Q: What is the target?

A: An arsenate reductase from Methanomicrobiales, possibly just one domain of it. Every structure and binding effect here is a computational prediction, not a measurement.

Q: The target sequence is MKQKVLFIGTNNAARTQMAEGYLRARYGDRYEACSAGIAPTALDPLAARMMGEIGVDISKQRAKDLALFDGKEMDYVVVLCAGGVCPMFPWAKETIHVDFPDPGRATGTPDKVMAAYRRSRDAVTAWLDGRFGVK

The starting binder, a nanobody numbered sequentially along its chain, is QVQLQESGGGLVQPGGSLRLSCAASGSTSSINIMGWYRQDPGKGRELVALITRRGMLFYAGSVKGRFTISRDNAKNTVYLEMSSLKPEDTAVYYCNARRILSEDEREDFWGQGTQVTVSS

Predicted structure:
């Protein structure tokens, strides 16, 4: 039986979508990945592009309201947020807090923005490999 | 088709307390989330606190530890207990109710707002 992992953010647009897609693609034999946001917007196309660079297609993923998970038990809830915008999800066996910079706040040239998205992707995927890739 | 009525706003000194209430009427059986937003003049609406039917909670970092949200599902009413109030808490506070229709479709309902003013 796969363990359920819910990634929670504010908008469910970039970091949480990259985390959902990566966990599903690389460790989907052991984990059932999903993601949601407190104030969902839409899948960030730059995040989808960055995941495509490493062979992970997240283009069909959607931003989802956290309320869809009200009362649903999870093995892990991973909160990818900063600055205290994290909900209290009481149906998790384990809650994990990680603090990755929001790539959507990057400014500057297109190259600098893309570099920020790549750094965020690489930080998220490396963390997932270390936390969920080890048996 | 959902109506929200706020009450409990007013003028209070720094360090004081207020209790906001918001009663929902109409087609309320499908409301998933209730909560509070606030707005300073010239700024966008800021989320303050949310509570779901089954008790998932969210607080903005600026109010965590000072504000408490609670909900009476039988009365379709949400409360915001505000303590240790600061001048920066001055705003119009809006009640929000959210109905989730599908994975990517929702409805939001808003009250008319209640003024909270914190000044000496």
């Amino acid at each position: 039986m796969k363990q359920k992992v819910l990634f929670i953010g504010t908008n469910n647009a970039a970091r949480t979508q990259m985390a959902e897609g990566y966990l599903r693609a690389r460790y989907g034999d052991r984990y059932e990945a999903c993601s949601a946001g407190i104030a969902p917007t839409a899948l960030d196309p730059l995040a989808a592009r960055m995941m495509g660079e490493i062979g992970v297609d997240i283009s069909k993923q959607r931003a989802k309201d956290l309320a869809l998970f009200d009362g649903k038990e999870m093995d892990y809830v991973v909160v990818l947020c900063a600055g205290g915008v994290c909900p209290m999800f009481p149906w998790a066996k384990e809650t994990i807090h990680v603090d990755f910079p929001d790539p959507g706040r990057a400014t500057g040239t297109p190259d600098k923005v893309m570099a920020a998205y790549r750094r965020s992707r690489d930080a998220v995927t490396a963390w997932l490999d270390g936390r969920f890739g080890v048996k | 088709q959902v109506q929200l009525q706020e009450s409990g706003g007013g003028l209070v000194q720094p360090g004081g307390s207020l209790r906001l209430s918001c009663a929902a009427s109409g087609s309320t059986s499908s409301i998933n989330i209730m909560g509070w937003y606030r707005q300073d003049p010239g700024k966008g609406r800021e989320l303050v606190a949310l509570i779901t039917r089954r008790g998932m909670l969210f607080y903005a970092g600026s109010v965590k530890g000072r504000f408490t949200i609670s909900r009476d599902n039988a009365k379709n009413t949400v409360y915001l207990e505000m303590s240790s109030l600061k001048p920066e808490d001055t705003a119009v506070y809006y009640c929000n109710a959210r109905r989730i229709l599908s994975e990517d479709e929702r409805e939001d309902f808003w009250g008319q707002g209640t003024q909270v003013t914190v000044s000496s």

Where is the site?

A: It spans the target's Ile38 loop, the stretch from Arg62 to Gly71, and a largely hydrophobic strand and loop from Gly84 to Trp91. Each round alters the incumbent, the best binder so far, and is compared with it.

Q: What comes of phenylalanine 58 to tyrosine and tyrosine 59 to glutamine, in CDR2?

A: The variant is predicted to bind more tightly and becomes the incumbent. Tyr58 keeps the target's Ile38 and Pro87, trading Val85 and Cys86 for Leu66. Position 59, previously without a steady partner, now grazes target residues 84 to 86. Either replacement could be responsible.

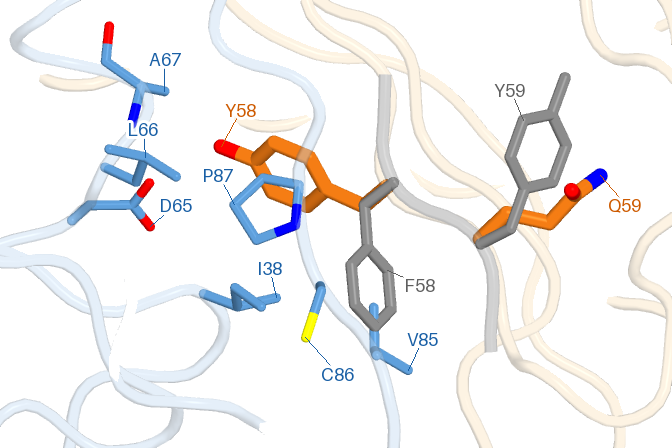
Phenylalanine 58 to tyrosine and tyrosine 59 to glutamine near Ile38, Leu66 and Pro87, with old side chains gray, new ones orange and target residues blue. Here and below, any dashes link polar atoms that lie close in one sampled model; only those that persist from model to model count as bonds in the text.

Q: And glycine 55 to lysine, tyrosine 58 to valine and isoleucine 100 to tyrosine?

A: Predicted binding is weaker. Lys55 only brushes the target's Asp70, and Val58 loses Leu66. In CDR3, Tyr100 hydrogen-bonds to the target's Asp65 but gives up Ala67 and Leu68, while binder Glu103 leaves Lys64. Lost packing may outweigh the new bond.

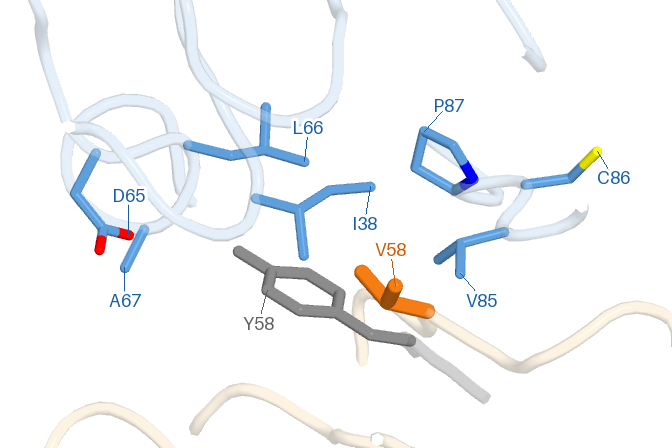
Tyrosine 58 to valine near target Ile38, Leu66 and Pro87.

Q: What about methionine 56 to tyrosine, arginine 98 to histidine and arginine 106 to tryptophan?

A: They are predicted to destabilize the complex severely, leaving no reliable pose. Flexible Met56 lay against the target's Leu66, Phe89, Pro90 and Trp91, and both arginines formed salt bridges with Asp65. Disturbing both patches may be too much.

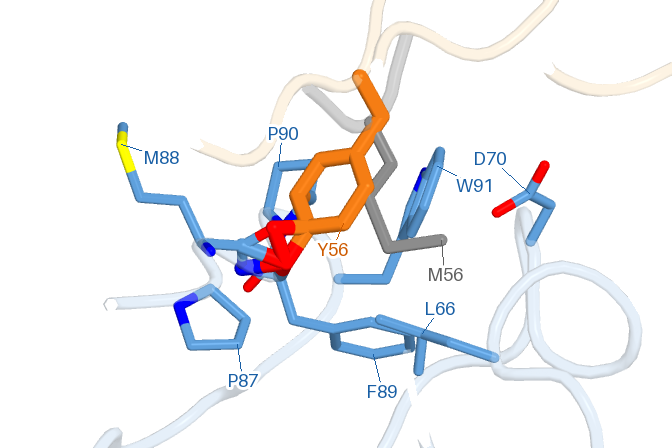
Methionine 56 to tyrosine near target Leu66, Phe89 and Trp91.

Q: How do arginine 98 to glycine, serine 102 to threonine and aspartate 104 to tyrosine fare?

A: This CDR3 variant is expected to bind more weakly. Gly98 loses the salt bridge to the target's Asp65, and Tyr104 exchanges the one to Arg62 for packing against Arg62 and Lys64. Position 102 still just skims Leu68. The missing charge pairs are a plausible cause.

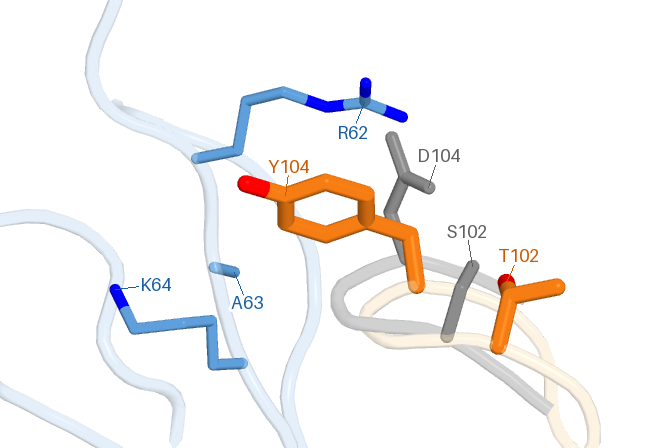
Aspartate 104 to tyrosine and serine 102 to threonine near target Arg62 and Lys64.

Q: What does tyrosine 58 to lysine do alone?

A: Predicted binding is far weaker, with no dependable pose. The tyrosine rested on the target's Ile38, Leu66 and Pro87, a nonpolar surface that probably cannot compensate for burying a charge.

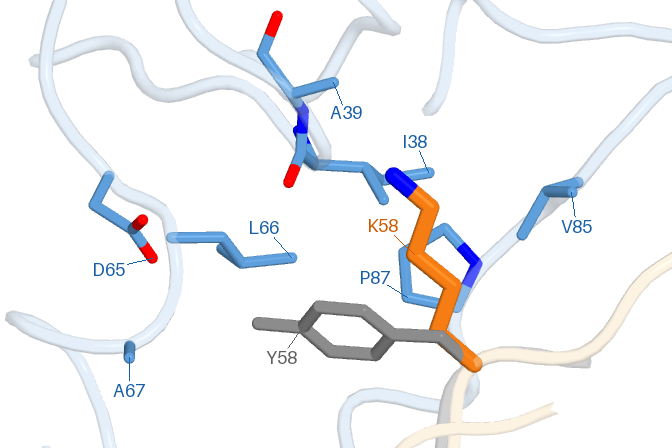
Tyrosine 58 to lysine, overlaid on the earlier pose, near target Ile38, Leu66 and Pro87.

Q: And tyrosine 58 to serine, aspartate 104 to glutamate and arginine 106 to glutamine?

A: The set is predicted to destabilize the complex. Glu104 preserves the salt bridge to the target's Arg62, but Ser58 loses Leu66, and neutral Gln106 hardly reaches Pro40 or Asp65. Binder Arg53 also loses its backbone hydrogen bond to Asp70.

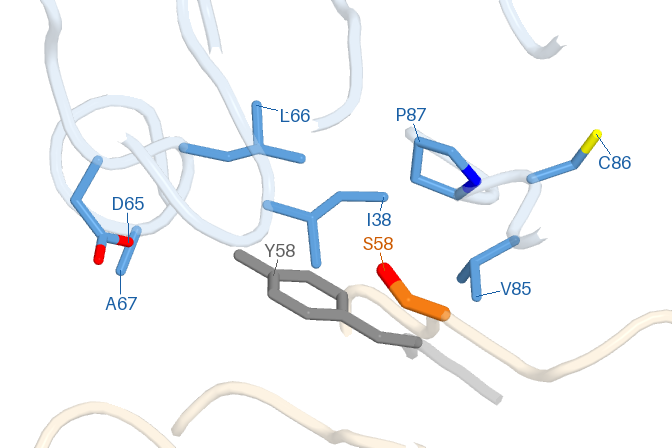
Tyrosine 58 to serine near target Ile38, Leu66 and Pro87.

Q: What follows from isoleucine 100 to valine, serine 102 to arginine and aspartate 104 to phenylalanine?

A: Weaker binding is predicted. The shorter Val100 keeps the target's Asp65 and Leu68 but misses Ala67. Phe104 lies against Arg62 without pairing with its charge, and Arg102 stays peripheral, apparently offering no compensation.

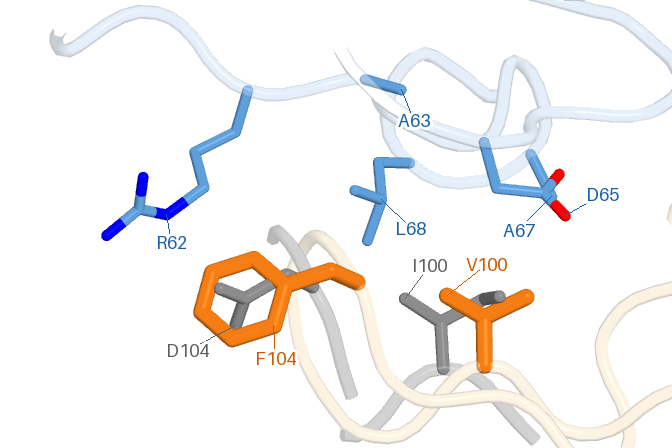
Isoleucine 100 to valine and aspartate 104 to phenylalanine near target Arg62, Ala67 and Leu68.

Q: What about threonine 52 to arginine with aspartate 104 to phenylalanine?

A: The pair is predicted to destabilize the complex greatly, and no convincing pose emerges. Thr52 hydrogen-bonded to the target's Asp70 and Asp104 paired with Arg62, so polar links in both CDR2 and CDR3 are disturbed.

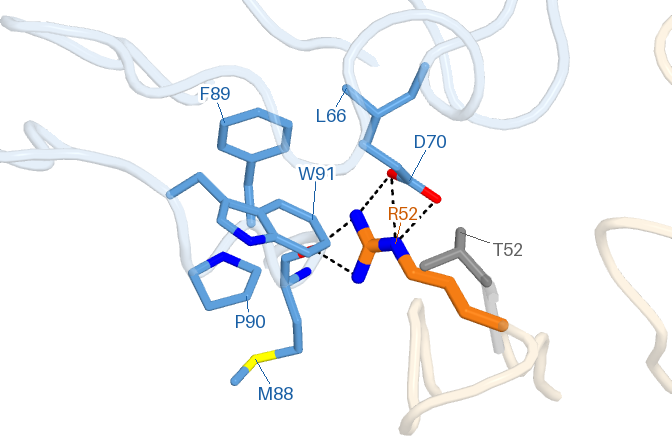
Threonine 52 to arginine near target Asp70, Met88 and Trp91.

Q: And tyrosine 58 to leucine with serine 102 to methionine?

A: Predicted binding is essentially unchanged, so the incumbent stays. Leu58 holds the target's Ile38 and Pro87 without Leu66, and Met102 has no steady contact. An aromatic ring at 58 seems dispensable.

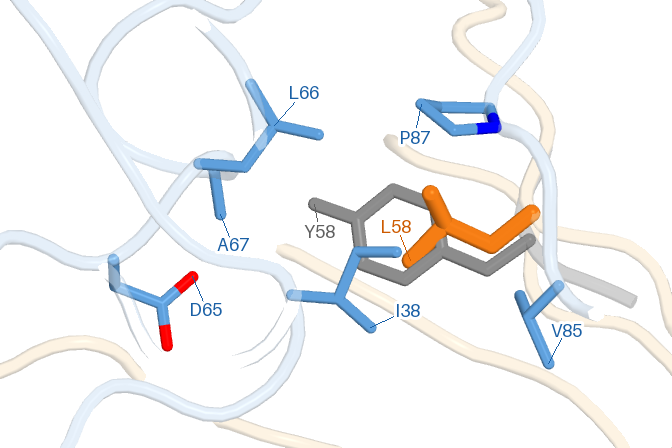
Tyrosine 58 to leucine near target Ile38, Leu66 and Pro87.

Q: How does threonine 52 to arginine fare by itself?

A: It is predicted to bind more weakly. Arg52 gains a salt bridge to the target's Asp70, packing on Trp91 and a hydrogen bond to Met88's backbone. But the pose shifts, and although binder Leu47 reaches Ile38, Arg53 and Arg54 lose their backbone bonds to Asp70. The long side chain seemingly displaces its own loop.

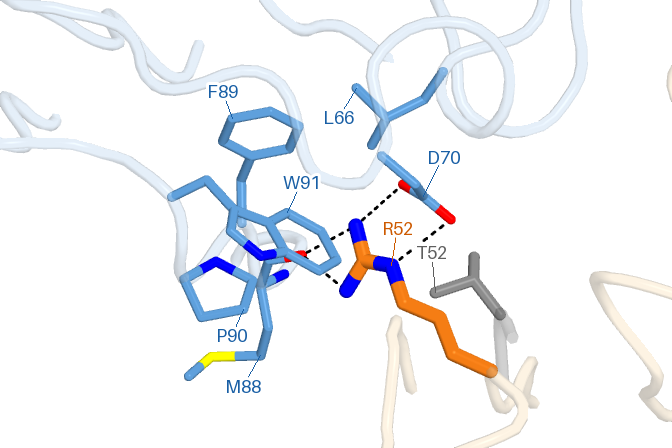
Threonine 52 to arginine near target Asp70, Met88 and Trp91.

Q: What about arginine 53 to lysine?

A: Predicted stability holds about level, and the incumbent remains. The backbone bond to the target's Asp70 fades to a glancing contact, evidently at little cost, while the positive charge is conserved.

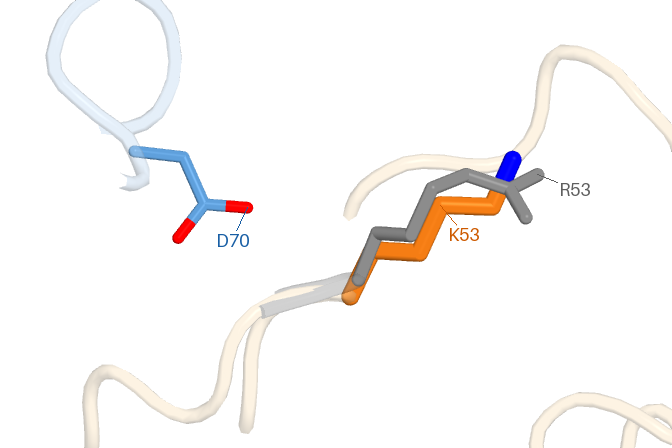
Arginine 53 to lysine beside target Asp70.

Q: And asparagine 32 to alanine, arginine 53 to leucine and arginine 106 to glutamate?

A: These are predicted to destabilize the complex. Glu106 puts a negative charge beside the target's Asp65, probably turning attraction into repulsion. Leu53 loses the backbone bond to Asp70, and Ala32, in CDR1, loses a faint contact with Ala67.

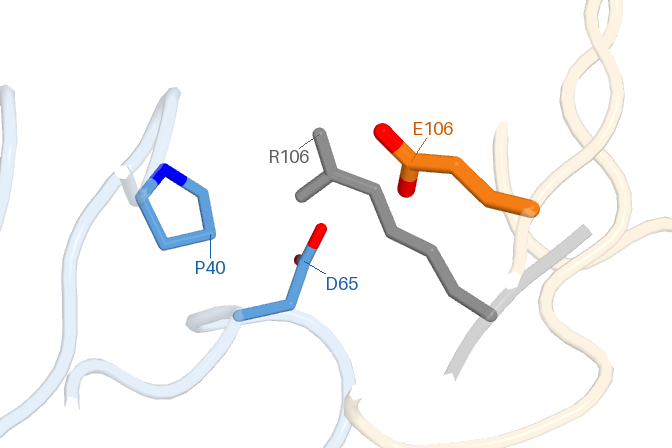
Arginine 106 to glutamate near target Pro40 and Asp65.

Q: What does leucine 57 to isoleucine do?

A: It makes no appreciable difference to predicted binding and is not kept. Position 57 bonds to the target's Met88 backbone to backbone, which either residue can do.

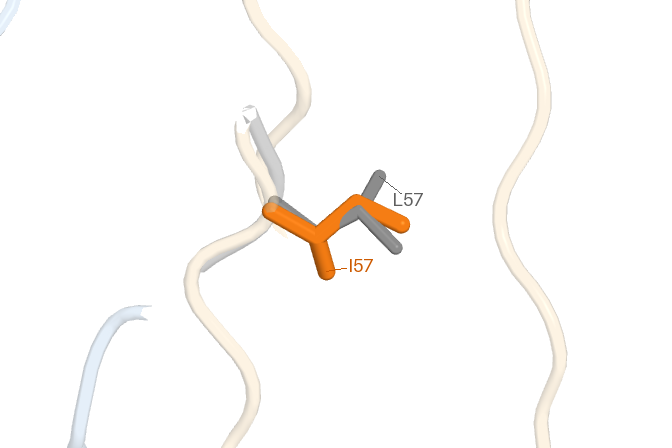
Leucine 57 to isoleucine, with no target residue close enough to draw.

Q: What about asparagine 32 to aspartate, arginine 54 to proline and arginine 106 to glutamate?

A: The modelled complex is less stable. Asp32 and Glu106 bring like charges near the target's Asp70 and Asp65, respectively. Pro54 still meets Asp70 and Trp91 but has no backbone NH to donate. Binder residues 52, 53 and 54 all lose their hydrogen bonds to Asp70, and new packing by Leu50 and Thr52 around the target's Ile38 apparently cannot compensate.

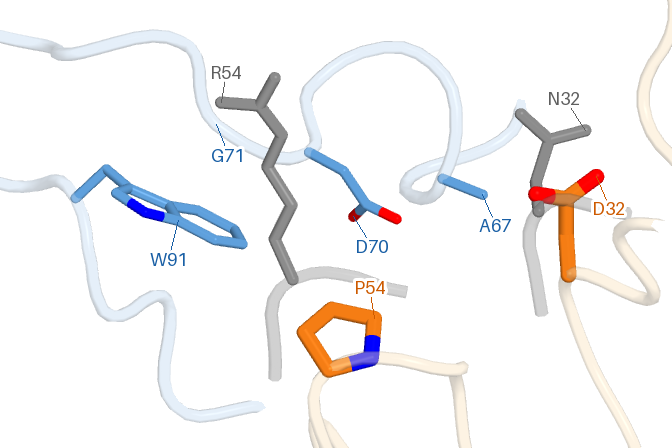
Arginine 54 to proline and asparagine 32 to aspartate near target Asp70 and Trp91.

Q: And arginine 54 to lysine, tyrosine 58 to threonine and aspartate 104 to tyrosine?

A: This variant is predicted to bind more weakly. Lys54 retains the contacts with the target's Asp70 and Trp91, so suspicion falls on Thr58, which is smaller, polar and misses Leu66, and on Tyr104, which forfeits the Arg62 salt bridge.

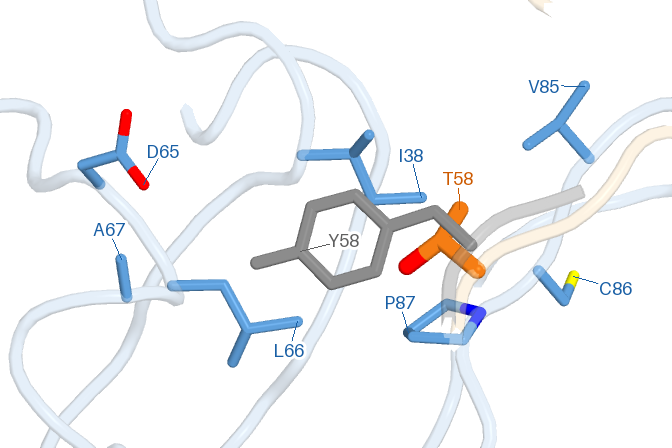
Tyrosine 58 to threonine near target Ile38, Leu66 and Pro87.

Q: What comes of isoleucine 33 to arginine, in CDR1?

A: It is predicted to stabilize the complex and joins the incumbent. Ile33 had no steady contact in the previous incumbent, whereas Arg33 forms a salt bridge with the target's Asp65, hydrogen-bonds to Ile38's backbone and rests on Ala67. Binder Thr52 also gains Ala67, though Glu103 loses Leu68 and Arg106 loses its Asp65 bridge. Arg33 may simply be the better-placed partner.

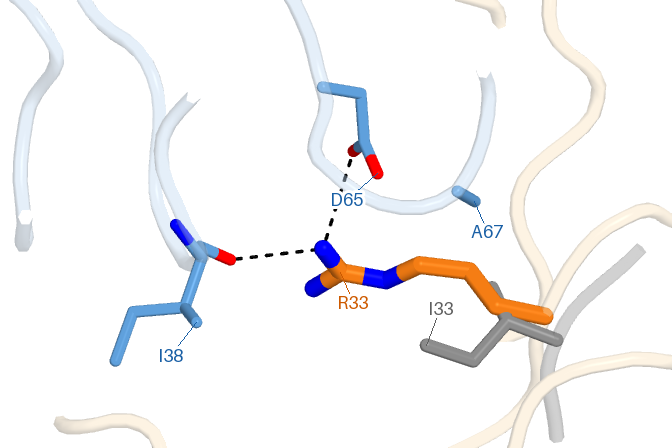
Isoleucine 33 to arginine near target Ile38, Asp65 and Ala67.

Q: And arginine 53 to lysine, tyrosine 58 to valine and aspartate 104 to threonine?

A: Tighter binding is predicted, and all three are kept. Lys53 maintains the backbone bond to the target's Asp70 here, and Val58 adds Val85 to Ile38 and Pro87. Thr104 touches Arg62 without a salt bridge. The binder's framework Gly61 gains a backbone bond with the target's Gly84, perhaps because valine allows a closer approach. Yet Val58 also appeared in a weaker variant, and no replacement can be credited alone.

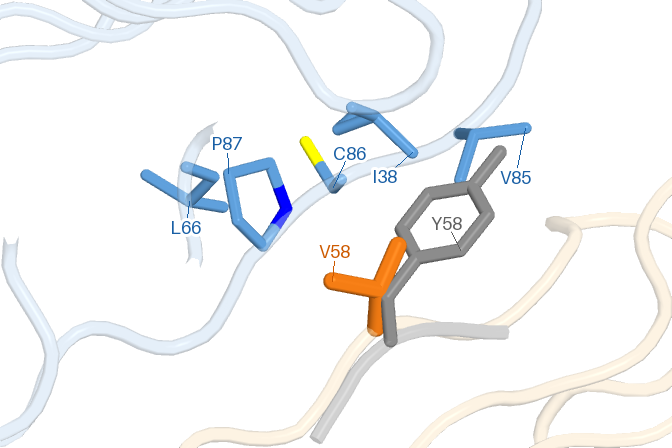
Tyrosine 58 to valine near target Ile38, Val85 and Pro87.

Q: Which design is best overall?

A: This incumbent, predicted to bind far more tightly than the start, with a confidently modelled interface. It carries Arg33, Lys53, Val58, Gln59 and Thr104, and reads QVQLQESGGGLVQPGGSLRLSCAASGSTSSINRMGWYRQDPGKGRELVALITKRGMLVQAGSVKGRFTISRDNAKNTVYLEMSSLKPEDTAVYYCNARRILSETEREDFWGQGTQVTVSS

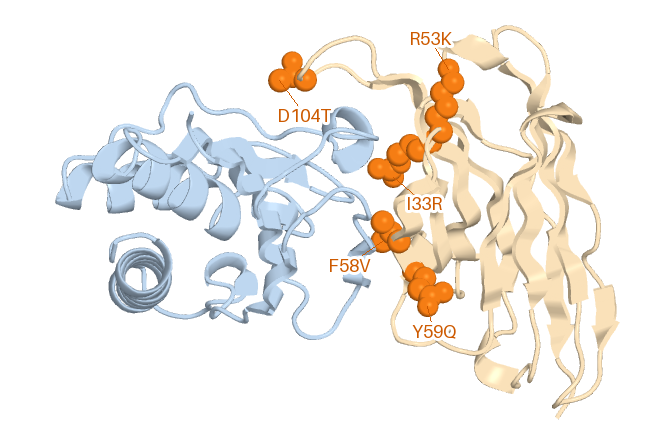
The final complex, target pale blue and binder pale orange, with side chains that differ from the start as orange spheres.

Q: What does this target want from a binder?

A: The predictions favor positive charge around the target's Asp65, from Arg33 and Arg98, with Arg106 nearby. Its Asp70 suits a small hydrogen-bonding residue at 52 and the backbone of 53 and 54. Its hydrophobic surface suits Met56 and an uncharged, largely nonpolar side chain at 58, supported by backbone bonds from 57 and 61, while Ile100 covers Leu68. The salt bridge from 104 appears optional, and 102 contributes little.

The predictions disfavor lysine at 58 and arginine at 52. Acidic residues near the two target aspartates, proline at 54 and aromatics at 104 also look unfavorable, though each appears only alongside other replacements.